# Designing a minibinder against SsrA-binding protein: what each mutation teaches

The residue to notice first on this target is an arginine in a loop, with a leucine, an isoleucine and a lysine following close behind. One small patch therefore asks a binder for negative charge and greasy surface almost side by side. The target is SsrA-binding protein from the Parcubacteria group, whose relatives help rescue stalled ribosomes in bacteria. The binder is a 64-residue minibinder. Structures and binding changes alike are computed here; nobody has measured them.

Target sequence: MKPIENKYVRSSYDLLDCFEAGLVLHGAEVKSIKKGAVHLKAAYVILENNQLWLKNTHIAPYQRNNQPHYDPERPRKLLLRRTEINSIIGKLHNAGLTLIPKKVYSKRGLIKVEICLGRGLKKYDKRAKLKKRDLDRETARELKQKR

Starting binder sequence: QAERLIAYGRRNYPNADLVNLQVDDEGTTTVEFRDGDKAIQLTAPADSDDIEVKIYPADDDDDQ

That arginine is the target's Arg108, followed by Leu110, Ile111 and Lys112. In the starting model, the binder's Glu32 forms a salt bridge with Arg108 and Lys112, while its Gln41 hydrogen-bonds to the backbone of Arg108. The binder's first strand, residues 17 to 23, runs along target residues Gly22 to Leu25, with Leu79 to Arg82 near its beginning. Each candidate below is compared with the parent sequence, meaning the best design so far.

## The start of the first strand, near Leu79

The first candidate carries L18N, V19L, A39V and D60F. Its predicted affinity falls sharply, so the parent sequence stays. Binder Leu18 sits against target Leu79 in the parent; Asn18 keeps only a weak contact there. Leu19 holds its backbone bond to Gly22 but loses Val19's contacts with Leu80 and Arg81. Val39 and Phe60 both gain contact with Arg108. A likely factor is the polar asparagine replacing a hydrophobic residue beside a leucine, though four mutations share the result.

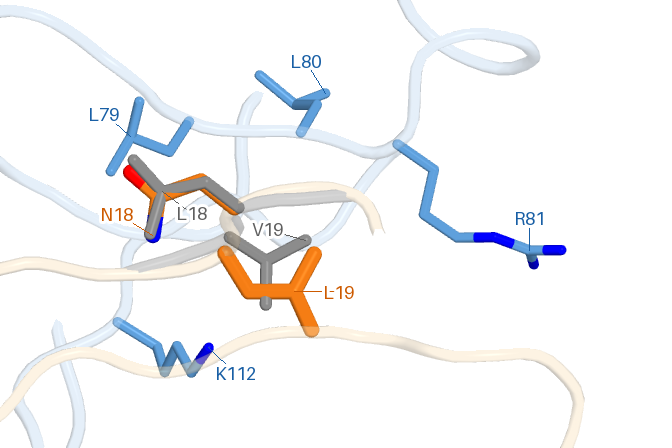
Close-up of V19L and L18N, with the old side chains gray, the new ones orange, and target residues Leu79, Leu80, Arg81 and Lys112 blue. Each close-up shows one of several predicted models, with close polar atoms joined by dashes; the text follows the consensus of the predictions, so the two can differ.

Next come L18R, N20G, D25S and A39V. Predicted binding is essentially unchanged, and the parent sequence is kept. Arg18 still rests against Leu79, although it brings positive charge near target Lys77. Gly20 gives up Asn20's side-chain hydrogen bonds to the backbones of Leu23 and Ile111, and Ser25 loses Asp25's salt bridge with Lys31. Val39 gains contact with Arg108. Perhaps the gains and losses offset one another; the contacts alone do not settle it.

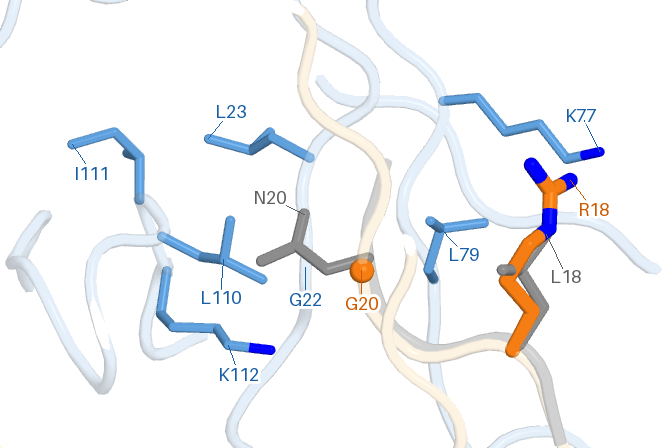
Close-up of N20G and L18R, with target residues Gly22, Leu23, Lys77, Leu79, Leu110, Ile111 and Lys112 drawn.

## The middle of the strand, near Leu25 and Val30

This candidate combines Q22Y, D25W, E32F and D60E. A large predicted loss follows, and the parent sequence remains. In the parent, Gln22 touches Leu25, Val30, Leu110 and Ile111, Asp25 pairs with Lys31, and Glu32 pairs with Arg108 and Lys112. The model cannot place this variant reliably, so its new contacts are unknown. Removing negative charge at 25 and 32, opposite basic residues, probably hurts, but the mutations cannot be separated.

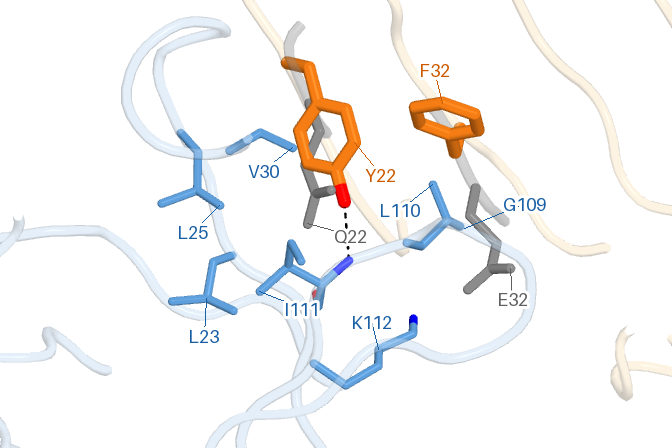
Close-up of Q22Y and E32F, with target residues Leu23, Leu25, Val30, Gly109, Leu110, Ile111 and Lys112 drawn.

Now a single mutation, Q22N. It is expected to be a stronger binder, and it becomes the new parent sequence. Gln22 hydrogen-bonds to the backbone of Ile111; Asn22 keeps that bond and adds one to the backbone of Leu23. It still touches Leu25, Val30 and Leu110, though no longer Ile111. The shorter side chain with the same amide group may simply suit this spot better. Since nothing else changes, the predicted gain belongs to Q22N.

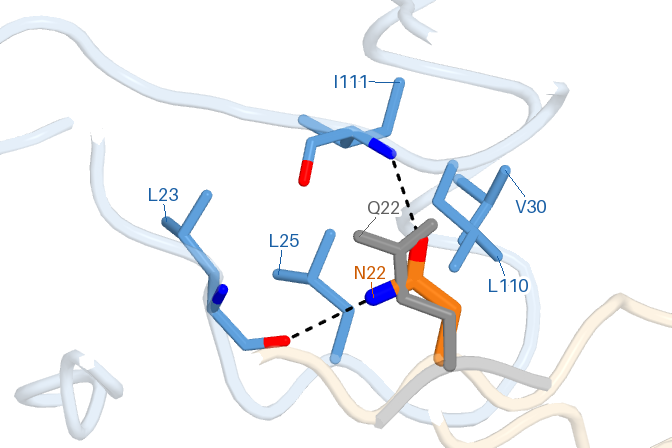
Close-up of Q22N, with target residues Leu23, Leu25, Val30, Leu110 and Ile111 drawn.

## Position 20, facing Leu110 and Ile111

V19M, N20Y, V23H and Q64R are tested together. Predicted binding is about the same, so the Q22N design remains the parent sequence. Tyr20 exchanges Asn20's hydrogen bonds to the Leu23 and Ile111 backbones for contact with Leu25, Leu110 and Ile111. Met19 reaches Leu79 as well as Leu80 and Arg81. Meanwhile, Asn22 loses its hydrogen bonds, and residue 64 has no steady contact either way. New hydrophobic contact may be paying for lost polar contact, but that is only an inference.

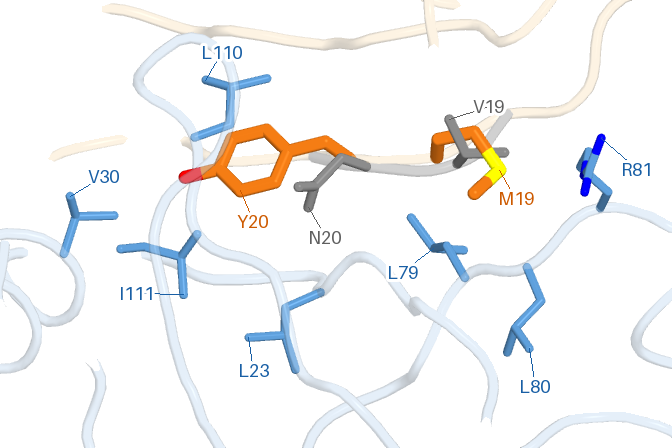
Close-up of V19M and N20Y, with target residues Leu23, Val30, Leu79, Leu80, Arg81, Leu110 and Ile111 drawn.

The following candidate has N20F, K38L and D60A. Predicted affinity rises, and all three mutations enter the parent sequence. Phe20 gives up Asn20's hydrogen bonds and lies against Leu25, Leu110 and Ile111. Ala60 now contacts Arg108, where Asp60 had only a slight contact with Lys107. Residue 38 has no steady target contact before or after. A nonpolar aromatic ring among hydrophobic residues is a plausible source of the gain, but this candidate alone cannot assign credit.

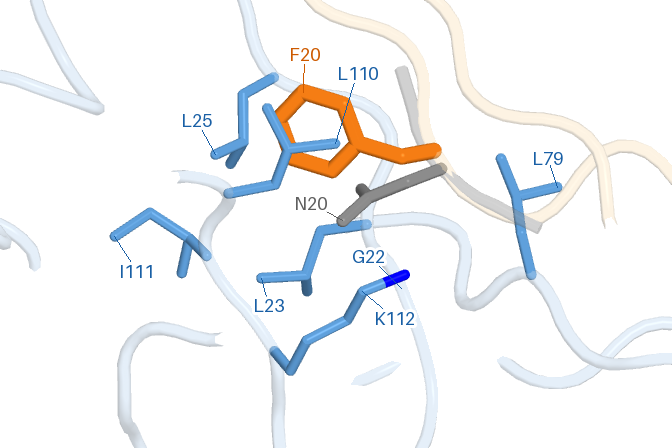
Close-up of N20F, with target residues Gly22, Leu23, Leu25, Leu79, Leu110, Ile111 and Lys112 drawn.

## The charged rim around Arg81, Arg82 and Arg108

L18M, L21Q, E32M and R34K arrive together. The set is expected to reduce affinity severely, leaving the parent sequence in place. There, Leu21 pairs through its backbone with Leu23 and Leu25 and touches Val24, while Glu32 bridges Arg108 and Lys112. Arg34 sits against Arg81 despite their like charges. The variant has no dependable modelled placement. Methionine at 32 cannot supply glutamate's charge, which may be one reason among several.

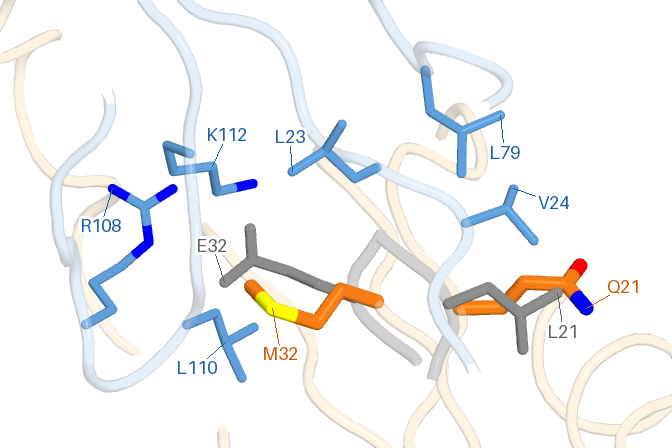
Close-up of L21Q and E32M, laid onto the parent's pose, with target residues Leu23, Val24, Leu79, Arg108, Leu110 and Lys112 drawn.

R11E is tried alone, in the binder's first helix. Predicted binding barely moves, and the parent sequence is retained. Neither Arg11 nor Glu11 has a steady target contact, which fits the flat result. Asp17 does gain a salt bridge with Arg82 in this model, but without any clear predicted benefit.

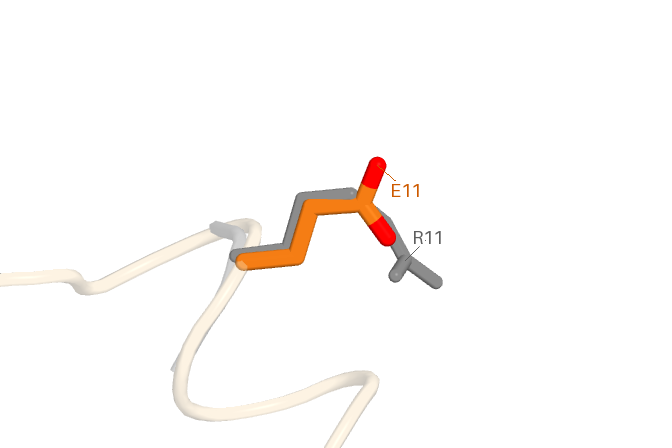
Close-up of R11E, with no target residue close enough to be drawn.

E32F, D59W and A60E form the next candidate. It is expected to be a much weaker binder, so the parent sequence stands. Glu32 pairs with Arg108 and Lys112 there, Asp59 has slight contacts with Lys107 and Arg108, and Ala60 touches Arg108. No reliable placement emerges for the variant. The loss of negative charge at 32 and 59 in a basic area is a reasonable suspect; A60E adds charge nearby, evidently without rescuing the set.

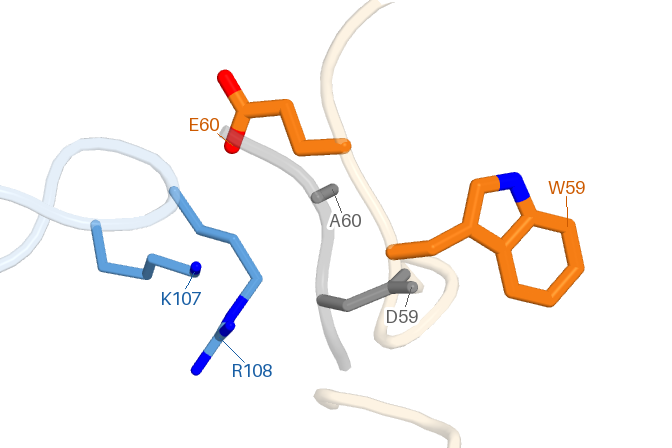
Close-up of D59W and A60E, laid onto the parent's pose, with target residues Lys107 and Arg108 drawn.

Another set joins V19F, V23T, T30L and Q64E. Predicted binding is greatly reduced, and the parent sequence is unchanged. In it, Val19 touches Leu80 and its backbone bonds to Lys112, Val23 pairs through its backbone with Leu25 and Gly27, and Thr30 only brushes Leu110. The model loses a trustworthy placement for this variant. The contacts therefore do not reveal which mutation is responsible.

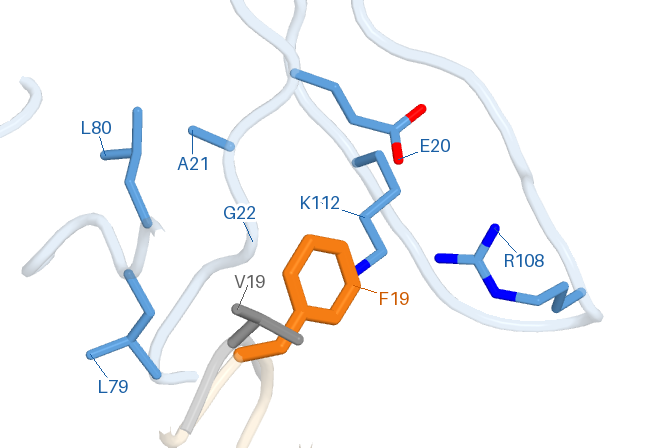
Close-up of V19F, laid onto the parent's pose, with target residues Glu20, Ala21, Gly22, Leu79, Leu80, Arg108 and Lys112 drawn.

D17A, N22D, R34A and A39M come next. This brings a large predicted loss, and the parent sequence holds. Asp17 contacts Arg81 and hydrogen-bonds to the backbone of Arg82, while Asn22 rests against Leu25 and Val30. Arg34 touches Arg81, and Ala39 touches Arg108. The variant's position on the target is uncertain in the model. Alanine at 17 lacks aspartate's negative charge beside two arginines, a possible contributor that cannot be isolated here.

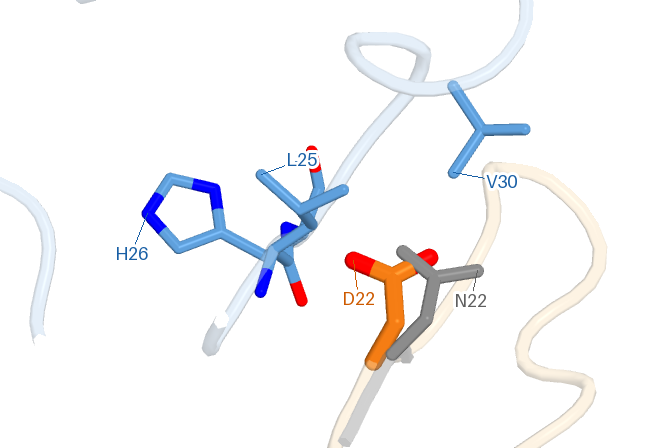
Close-up of N22D, laid onto the parent's pose, with target residues Leu25, His26 and Val30 drawn.

## Val24 and Arg81, seen from positions 21 and 34

R10Q, R11E, L21E and R34M make up this candidate. Predicted binding is improved, and all four mutations join the parent sequence. Positions 10 and 11 have no steady target contact in either version. Glu21 keeps Leu21's backbone pairing with Leu23 and Leu25 and its contact with Val24. Met34 still touches Arg81, and Gly36 gains a backbone bond to that arginine. Removing Arg34's positive charge from beside Arg81 may help, though the gain belongs to the set.

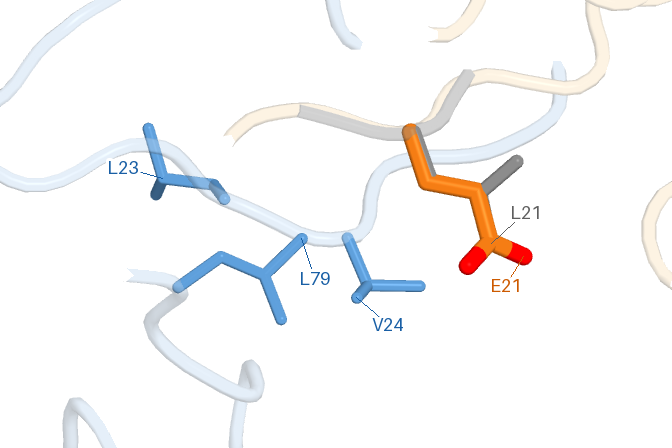
Close-up of L21E, with target residues Leu23, Val24 and Leu79 drawn.

The next mutations are D17S, L18H, D24V and Q41T. Predicted affinity falls a long way, and the parent sequence is kept. Asp17 contacts Arg81 and Arg82, Leu18 touches Leu79, and Gln41 hydrogen-bonds to the backbone of Arg108. Once more the variant cannot be placed with confidence. Serine at 17 is neutral, so weaker attraction to the arginines is a fair guess, with three other mutations also in play.

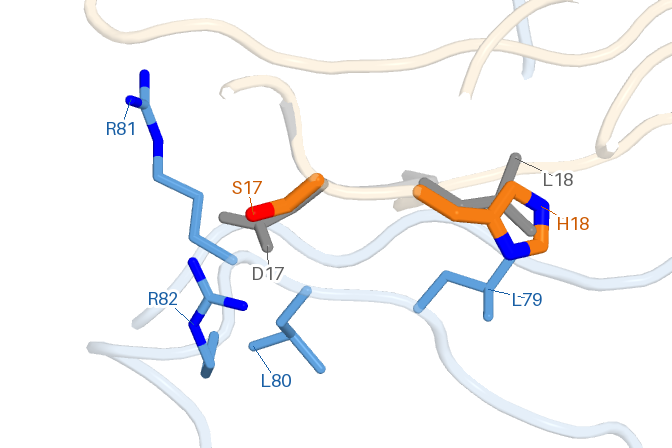
Close-up of D17S and L18H, laid onto the parent's pose, with target residues Leu79, Leu80, Arg81 and Arg82 drawn.

## Back to Leu110 and Arg108

F20Y, V23D, D24A and E32Q are combined. They are expected to weaken binding strongly, so the parent sequence remains. Tyr20 still touches Leu110 and Ile111 but loses Leu25. Asp23 keeps the backbone pairing with Leu25 and Gly27. Gln32 stays against Leu110 and hydrogen-bonds to Lys112, replacing Glu32's salt bridges with Arg108 and Lys112. That lost charge is a likely contributor, though not an isolated one.

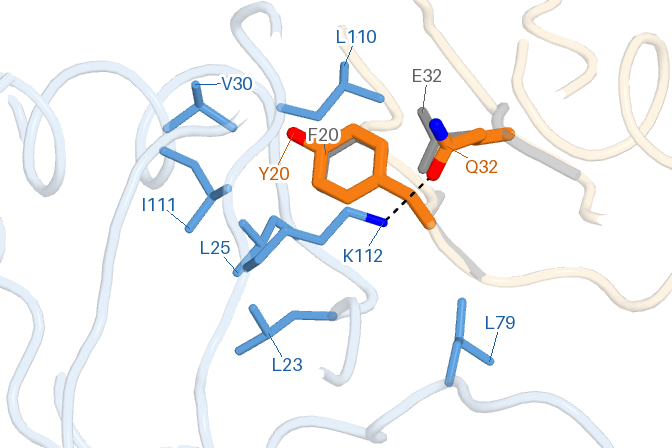
Close-up of F20Y and E32Q, with target residues Leu23, Leu25, Val30, Leu79, Leu110, Ile111 and Lys112 drawn.

Y56A is a single mutation on the fourth strand. Predicted binding is about level, and the parent sequence keeps its tyrosine. Tyr56 lies against Arg108, whereas Ala56 has no steady target contact. The prediction suggests that this visible contact contributes little by itself.

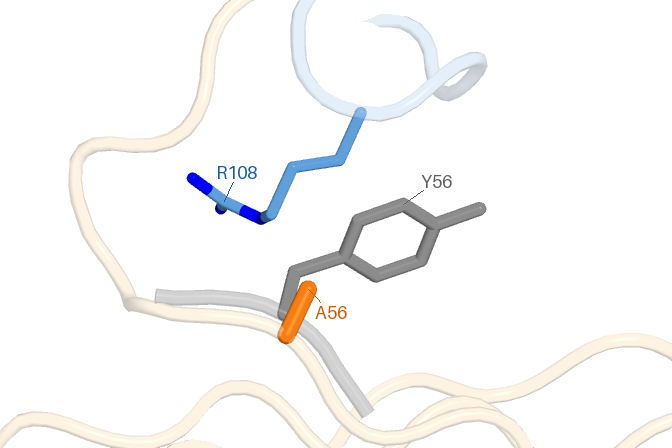
Close-up of Y56A, with target residue Arg108 drawn.

F20N, again alone, puts asparagine back at position 20. Predicted affinity falls, and Phe20 stays in the parent sequence. Asn20 recovers hydrogen bonds to the backbones of Leu23 and Ile111 but loses contact with Leu25 and the side-on contact with Ile111. Here the effect is isolated: in this parent, the nonpolar ring is predicted to be worth more than the recovered polar bonds.

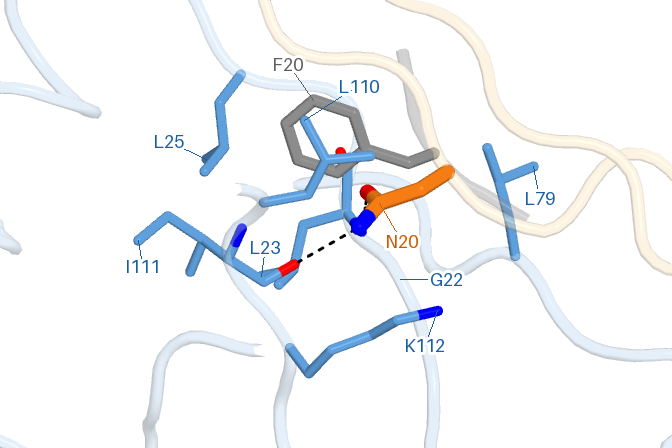
Close-up of F20N, with target residues Gly22, Leu23, Leu25, Leu79, Leu110 and Ile111, and Lys112 drawn.

F20N also appears with M34E and A58V. The predicted loss is large, and the parent sequence stands. Asn20 makes the same exchange as before. Glu34 forms salt bridges with Arg81 and Arg108, but also lies near target Glu20, a like charge. Val58 keeps the backbone bond to Arg108 and adds one to Lys107. The drop exceeds that of F20N alone, so the additions probably do harm; repulsion from Glu20 is one possible reason.

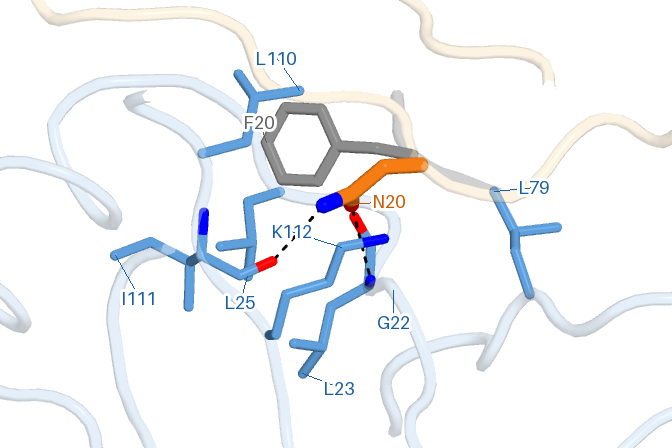
Close-up of F20N, with target residues Gly22, Leu23, Leu25, Leu79, Leu110, Ile111 and Lys112 drawn.

F20N is then joined by E21L, M34R and A60D. This too is expected to be a far weaker binder, and the parent sequence is retained. Leu21 preserves the contacts of Glu21, and Asp60 gains a salt bridge with Arg108. Arg34, however, restores like charge beside Arg81, and Gly36 loses its backbone bond there. That repulsion may deepen the loss beyond F20N alone, but the three added mutations are not separated.

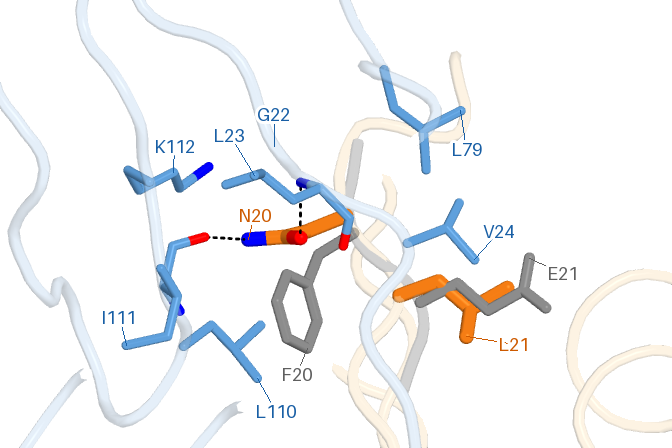
Close-up of F20N and E21L, with target residues Gly22, Leu23, Val24, Leu79, Leu110, Ile111 and Lys112 drawn.

## The complete interface

The best design overall is the one that brought in R10Q, R11E, L21E and R34M, on top of Q22N, N20F, K38L and D60A. Against the starting design, its predicted gain is large.

Final binder sequence: QAERLIAYGQENYPNADLVFENVDDEGTTTVEFMDGDLAIQLTAPADSDDIEVKIYPADADDDQ

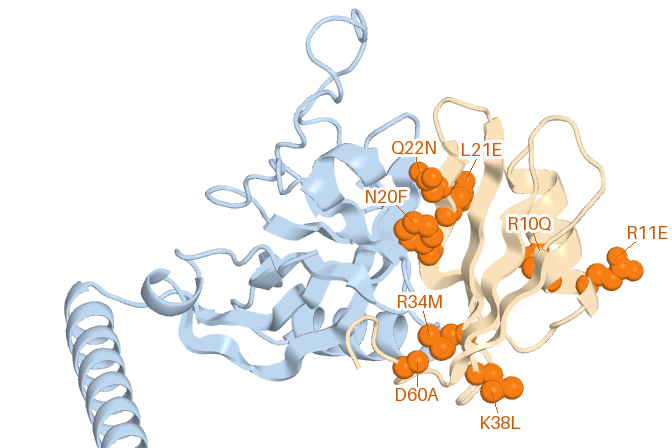
The whole final complex, with the target pale blue, the binder pale orange, and side chains that differ from the start shown as orange spheres.

## What this target wants from a binder

The predictions favor a first strand that combines backbone pairing with well-chosen side chains. Position 20 gives the clearest lesson: phenylalanine, against Leu25, Leu110 and Ile111, is predicted to beat asparagine in the final design. Tyrosine makes some of the same contacts, but was tested only in sets that brought no gain. At 22, asparagine is favored over glutamine, while aspartate appeared only in a much weaker set.

Around the arginines and lysines, keep negative charge where it already works. Glu32 faces Arg108 and Lys112, and every set replacing it with phenylalanine, methionine or glutamine was predicted to be far weaker. Asp17, near Arg81 and Arg82, shows the same pattern with alanine and serine. Neither position was tested alone, so both lessons are provisional.

At 34, methionine beside Arg81 belongs to the best design. Avoid assuming that more charge there is better: arginine and glutamate both came with large predicted losses, in company with F20N. At 18, leucine suits Leu79, yet arginine was tolerated in one mixed set. Position 21 accepts glutamate within the best design, with its backbone pairing intact.

Finally, a visible contact is not always a valuable one. Tyr56 could become alanine with little predicted change, and Arg11, which touches nothing steadily, could become glutamate just as freely. Effort is better spent on the hydrophobic contact at 20, the amide at 22 and the acidic residues facing the basic rim.